Reshaping a nanobody against an HNH endonuclease

The surface our nanobody covers is a run of strands rich in leucine, with an exposed tyrosine and glutamate, a helix alongside, and two tryptophans near the end of the chain. It belongs to an HNH endonuclease from Actinomycetota. Every structure and binding effect here is a computed estimate that only experiment could confirm.

Target: MEAVLRRAQNVSLDYQPGFFRANGWLSLNIGSTSRRLYKLGRDDYVALVDRANNEPILLLELGERHYWWFQSRFYIDIDGLSEDEVNALLVTRLQRERQHIANAQATIASGTQPQPSGRKKIPEDVKQLVMVRDGAKCAYCGSTVDIQFDHIIPISLGGSSNPENLQILCGPCNRRKGAGVAIDPRYINPQTTSSATTTPTLPHDQSVPWWQQPGMQS

Starting nanobody: QVQLVESGGGLVQAGDSLRVSCAGSGFTFLLYTLGWFRQAPGKEREFVASIEPSGDTYYADSVRGRFTISRDNAESMMYLQMNSLKPEDTAVYYCAAENPSSYDDDGELKSAYWGQGTQVTVSS

Numbering runs sequentially along each chain, with no antibody scheme. Changed residues always belong to the binder, and the partners they touch to the target.

At the outset, the binder's CDR1 leucines rest on target Tyr38, Leu40 and Leu48. CDR2 pairs backbones with target Lys39, and CDR3 does so with Glu61 and Gly63. Binder Thr33 and Phe37 meet target Trp210 and Trp211. Each trial alters the best design so far, the incumbent, and is judged against it.

Trial 1 is L30W/P100N. Leu30 in CDR1 lies against target Leu40 and Leu48, and Pro100 in CDR3 against Tyr38. The variant ranks far lower and has no reliable modelled position. Tryptophan may be too bulky, or losing proline may loosen CDR3.

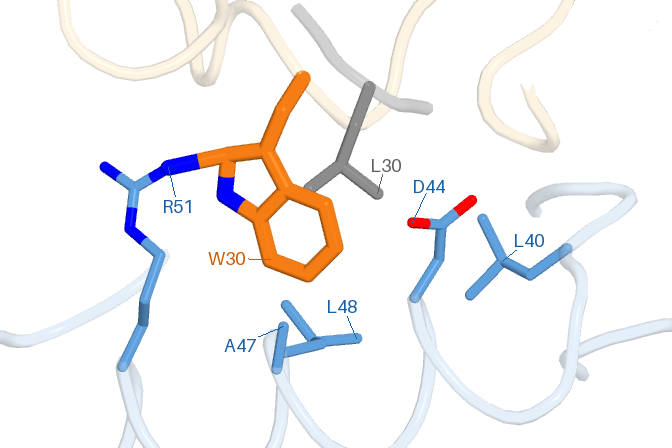
L30W near target Leu40 and Leu48, with the old side chain gray, the new one orange and target residues blue. These views use one predicted model apiece and draw its polar contacts as dashes; the text follows the consensus of the predictions, so the two can differ.

Trial 2 makes Y58N/D105E. Tyr58 in CDR2 has no lasting partner, while Asp105 in CDR3 sits near the like-charged target Glu64. Predicted binding is stronger, and both changes enter the incumbent. The binder shifts, Asn58 grazes Trp211, and Ala112 leaves Trp210. Glu105 still faces a like charge, but touches Gly63 and hydrogen-bonds to the Glu64 backbone. Its extra reach may help, though neither change is tested alone.

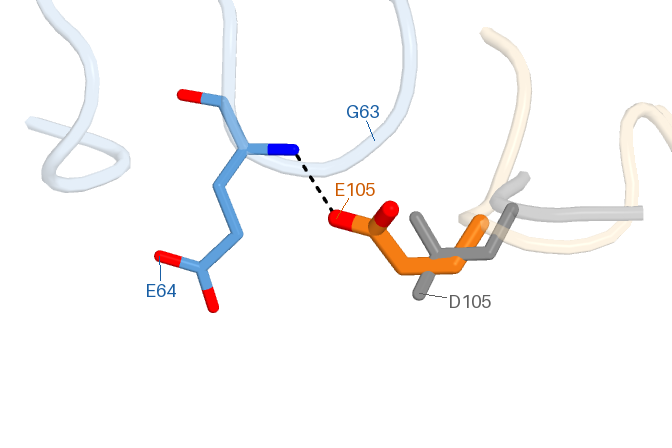
D105E beside target Gly63 and Glu64.

Trial 3, N99H/S101A/S102G, replaces three CDR3 hydrogen bonders: Asn99 bonds to target Tyr38, Ser101 to the Leu37 and Glu61 backbones, and Ser102 to Glu61. The result is far inferior by the score, with no dependable placement. Perhaps this version of the loop cannot absorb so much polar change at once.

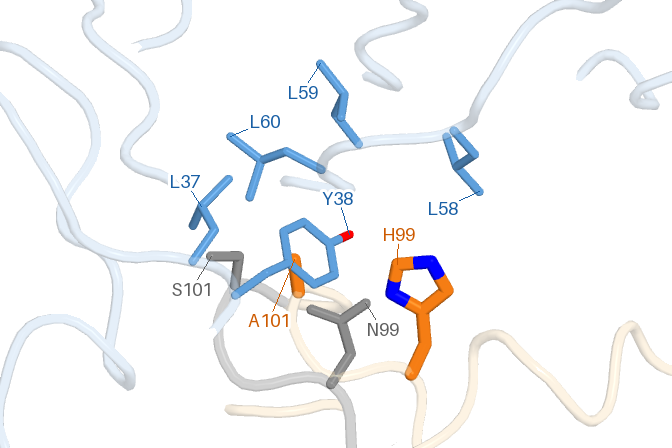
S101A and N99H near target Leu37, Tyr38 and Leu58.

Trial 4, N58Y/N99F/E105D, undoes trial 2, whose residues touch target Trp211, Gly63 and Glu64, and replaces Tyr38's partner Asn99. It ranks lower. Phe99 spreads over Tyr38 and Leu58 through Glu61 but cannot form the hydrogen bond. The binder moves, and Pro100, Tyr103 and Lys110 each lose a contact. The reversions could also explain the drop.

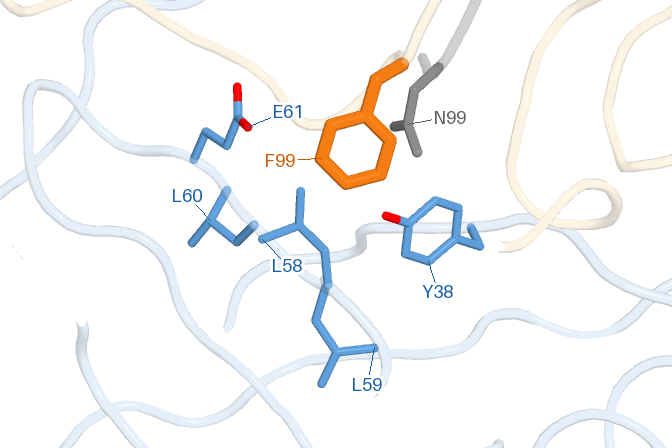
N99F with target Tyr38 and Leu58 through Glu61.

Trial 5, N58Y/N99R, again exchanges Asn58, at the edge of target Trp211, and Asn99, bonded to Tyr38. Predicted binding is much weaker. Arg99 touches Tyr38 and Leu58 and forms a salt bridge with Glu61, but the Tyr38 hydrogen bond goes and the binder shifts. Arginine may compete with binder Lys110, which no longer lies against Glu61.

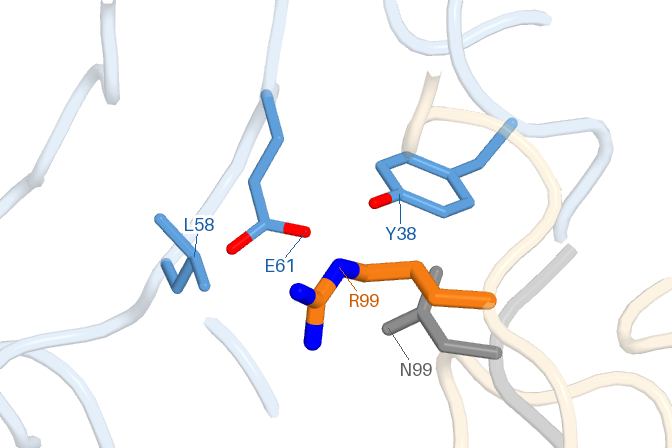
N99R with target Tyr38, Leu58 and Glu61.

In trial 6, P53R/S101M/S102K, CDR2's Pro53 only skims target Lys39, Leu40 and Asp44, while the serines engage Leu37, Tyr38 and Glu61. These changes are expected to reduce affinity sharply, and no trustworthy complex emerges. Long side chains probably fit poorly where the two backbones run so close.

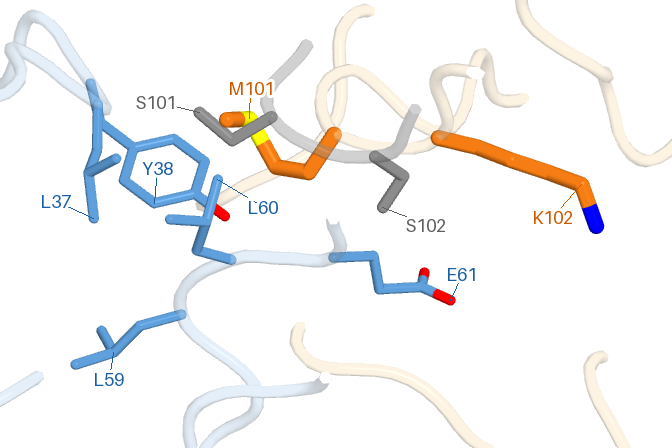
S101M and S102K, overlaid on the incumbent's pose, near target Tyr38 and Glu61.

Trial 7 is L30G/L31R/S101F. The leucines cover target Leu40 and Leu48, and both Leu31 and Ser101 touch Tyr38. By the score it is far inferior, and its docking is uncertain. Glycine and arginine are poor partners for an oily patch, and phenylalanine may crowd the strand.

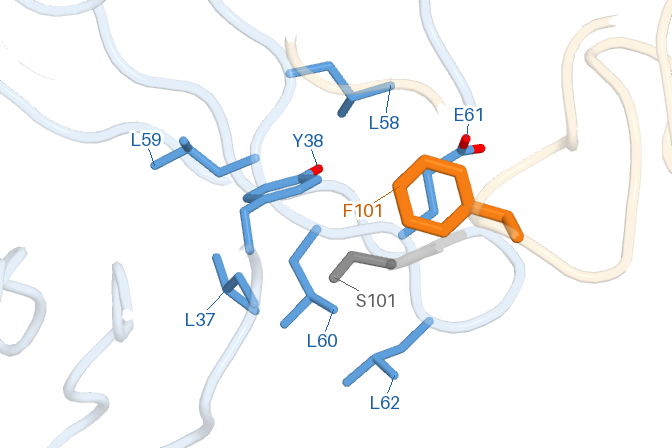
S101F, overlaid on the incumbent's pose, among target Leu37, Tyr38 and Leu60.

Trial 8 tries Y103Q/G107M in CDR3. Tyr103 pairs backbones with target Glu61 and Gly63 and leans on Leu62; Gly107 has no regular partner. The design ranks much lower, without a credible binding position. Losing the ring could matter, as could losing glycine's flexibility.

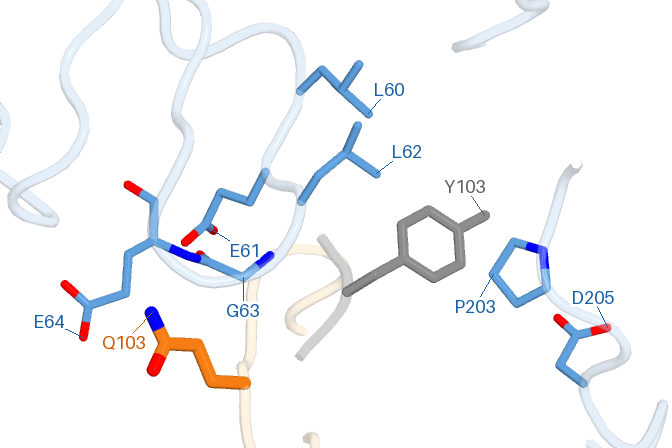
Y103Q, overlaid on the incumbent's pose, near target Glu61, Leu62 and Gly63.

Trial 9 combines T28Y/A112D. Thr28 in CDR1 touches target Arg51 and Ile57, while Ala112 in CDR3 currently has no stable contact. Predicted binding is far weaker, and the arrangement is unresolved. The contacts do not explain why, though a charge near Trp210 could be costly.

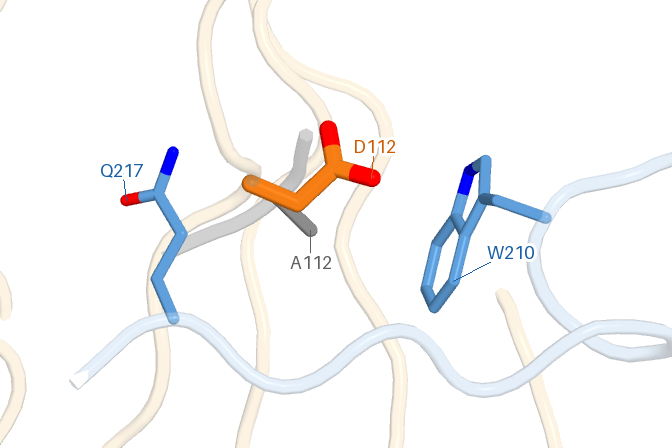
A112D, overlaid on the incumbent's pose, near target Trp210 and Gln217.

Trial 10 brings P100K/Y103I/D104Q. Pro100 meets target Tyr38, Tyr103 meets Leu62, and Asp104 just reaches Gly63. A large reduction in affinity is expected, and the model cannot place the binder with confidence. Removing both rings may cost CDR3 its shape and its nonpolar contacts.

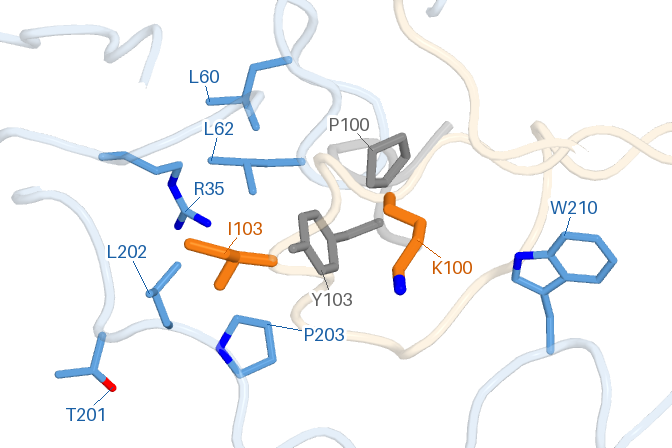
Y103I and P100K, overlaid on the incumbent's pose, near target Leu60, Leu62 and Pro203.

Trial 11, L34K/N99Y, changes Leu34 in CDR1, marginally in touch with target Trp210, and Asn99 beside Tyr38. It ranks far lower. Tyr99 keeps the Tyr38 hydrogen bond and adds others to the backbone of Leu58 through Leu60. Yet the binder shifts, Ser101 leaves Leu37 and Tyr38, and Tyr103 leaves Leu62. The large ring may displace the loop, or Lys34, still hardly touching the target, may disturb the nanobody's core.

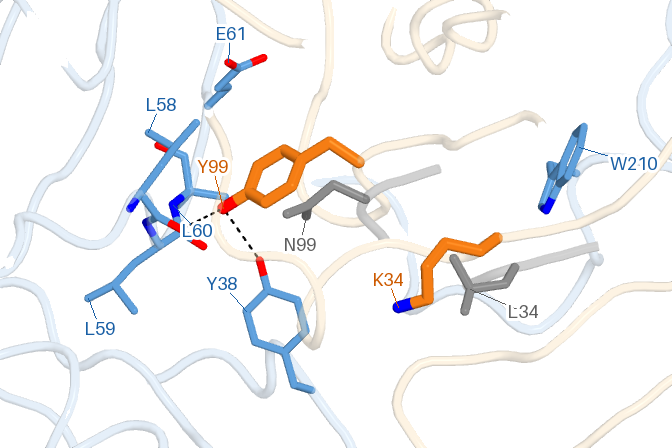
N99Y and L34K with target Tyr38, Leu58 through Glu61, and Trp210.

Trial 12 is S54Q/S102R. The backbone of Ser54 in CDR2 hydrogen-bonds to target Asn23 and Lys39, and Ser102 bonds to Glu61. Predicted binding is weaker. Arg102 gains a salt bridge with Glu61 and touches Leu58. Gln54 contacts Asn23, Lys39 and Leu40 but loses both backbone bonds, which may outweigh that gain.

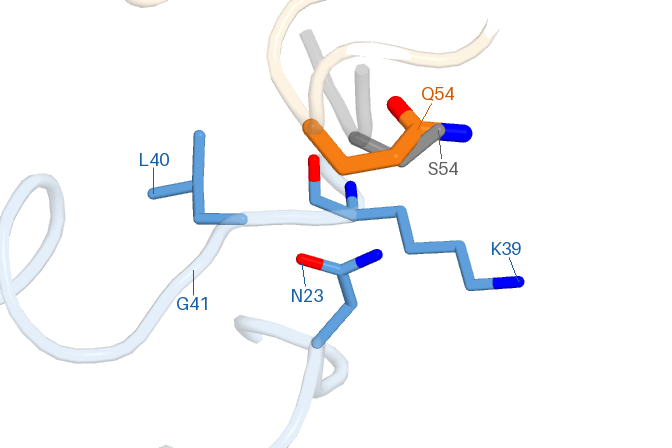
S54Q with target Asn23, Lys39 and Leu40.

Trial 13, S54E/S102N/A112I, revisits those serines, partners of target Asn23, Lys39 and Glu61, along with the unengaged Ala112. This design is greatly inferior by the score and finds no convincing placement. All three side chains grow, so crowding is plausible.

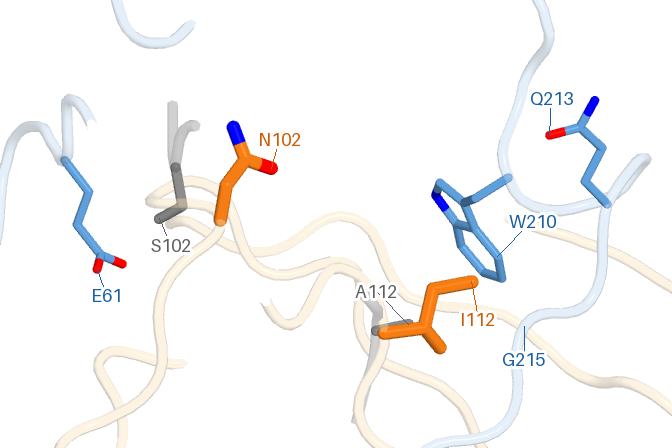
S102N and A112I, overlaid on the incumbent's pose, near target Glu61 and Trp210.

Trial 14 makes P100A/S101L/Y103L, in the stretch lying across target Tyr38, Glu61 and Leu62. It ranks far below the incumbent, leaving the complex in doubt. Adding leucines to face a leucine-rich surface is apparently not enough; shape probably matters too.

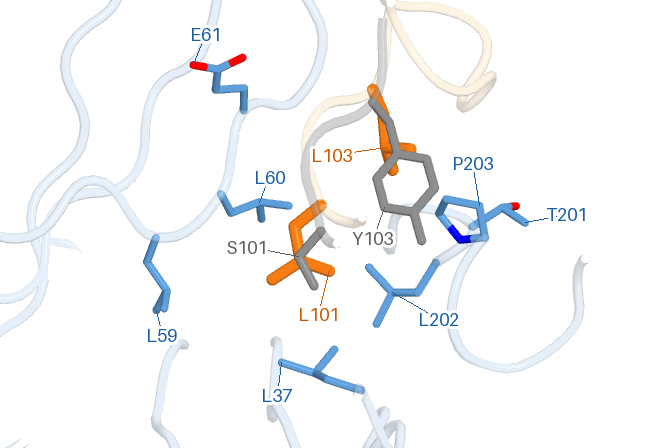
Y103L and S101L near target Leu37, Leu60 and Pro203.

Trial 15 is L30I/E98N/N99H. Leu30 touches target Leu40 and Leu48, CDR3's Glu98 hydrogen-bonds to Trp210, and Asn99 to Tyr38. The changes are expected to enhance affinity, and all three are carried forward. Ile30 settles against the helix at Asp44, Ala47 and Leu48. Asn98 stays against Trp210 without the bond. His99 keeps the Tyr38 bond and adds one to the Leu58 backbone. Elsewhere, binder Phe37 and Ala112 gain Met216, Leu31 leaves Leu40, and Ser101 trades Leu37 and Tyr38 for Leu60. A compact polar ring may suit position 99, but the credit cannot be divided.

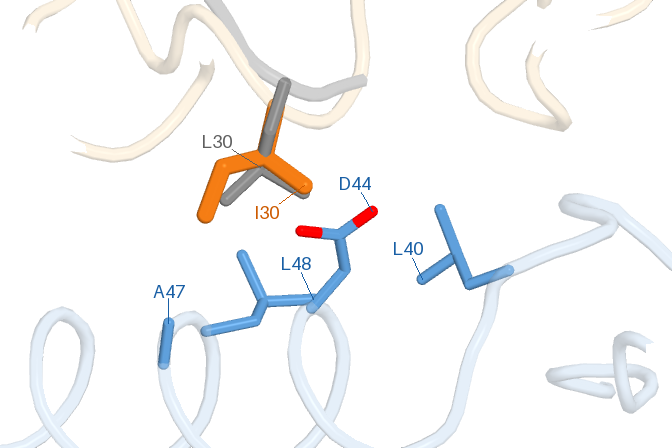
L30I with target Leu40, Asp44, Ala47 and Leu48.

Trial 16 makes S101A/S102G/L109T, all in CDR3. Ser101 now touches target Leu60 and pairs backbones with Glu61, Ser102 bonds to Glu61, and Leu109 rests on Trp210. The variant is superior by the score and becomes the incumbent. Ala101 keeps the pairing and nestles among Leu37, Tyr38 and Leu60, a nonpolar niche that should suit a methyl group. Gly102 nearly releases Glu61, and His99 bonds to that residue in place of the Leu58 backbone. Thr109 hydrogen-bonds to Gln213, and Leu31 regains Leu40.

Notice that this design contains all of trial 3's changes. Their very different result here suggests that they depend on one or more of Ile30, Asn98 and Thr109.

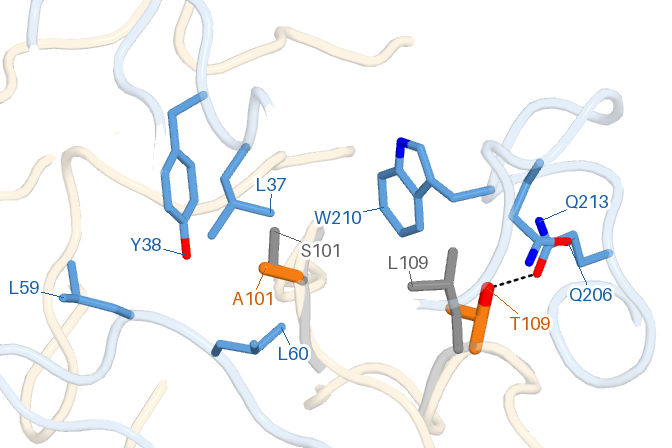
S101A and L109T with target Leu37, Tyr38, Leu60, Trp210 and Gln213.

Trial 17 is T28N/N98F/G102L. Thr28 touches target Ile57, Asn98 lies against Trp210, and Gly102 brushes Glu61. Predicted binding is much weaker, with no secure placement. The larger residues at 98 and 102 may crowd CDR3, though losing threonine's methyl group could contribute.

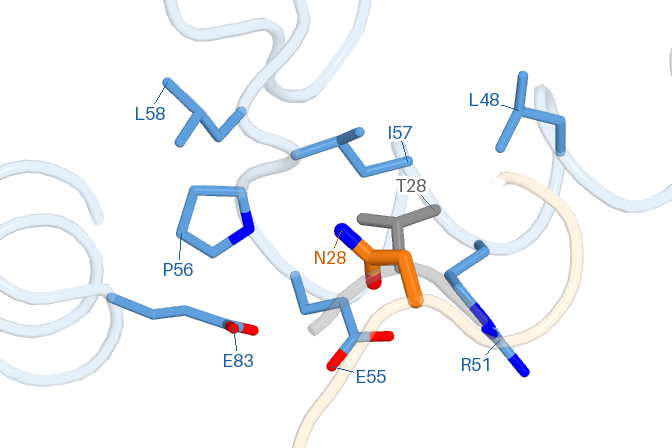
T28N near target Arg51 and Ile57.

The best design is therefore that of trial 16, carrying L30I/Y58N/E98N/N99H/S101A/S102G/D105E/L109T. It ranks far higher than the start, and its predicted interface is confident.

Final nanobody: QVQLVESGGGLVQAGDSLRVSCAGSGFTFILYTLGWFRQAPGKEREFVASIEPSGDTNYADSVRGRFTISRDNAESMMYLQMNSLKPEDTAVYYCAANHPAGYDEDGETKSAYWGQGTQVTVSS

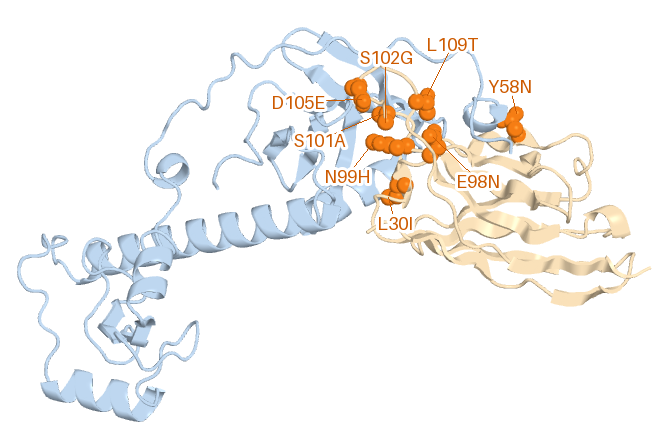
The final complex, with the target pale blue, the binder pale orange and side chains that differ from the start as orange spheres.

What does this target want? The predictions favor a CDR3 whose backbone pairs with target Glu61 and Gly63. On the binder, that goes with histidine at 99 to bridge Tyr38 and Glu61, small residues at 101 and 102, Pro100 and Tyr103 to cover Tyr38 and Leu62, and Lys110 to salt-bridge Glu61. They favor medium aliphatic side chains at binder positions 30 and 31 for the patch around Leu48, and serine at 54 for the backbone bonds to Asn23 and Lys39. The target's Trp210, Trp211 and Met216 are met by binder Phe37 and smaller neighbors such as Asn58, Asn98 and Ala112, with Thr109 bonding to Gln213.

The predictions disfavor phenylalanine, tyrosine or arginine at binder position 99, bulk at 54, 101 and 102, and replacing Pro100 or Tyr103, although each was tried only alongside other changes. Above all, they favor preserving the close backbone fit over adding a salt bridge or hydrogen bond that disturbs it.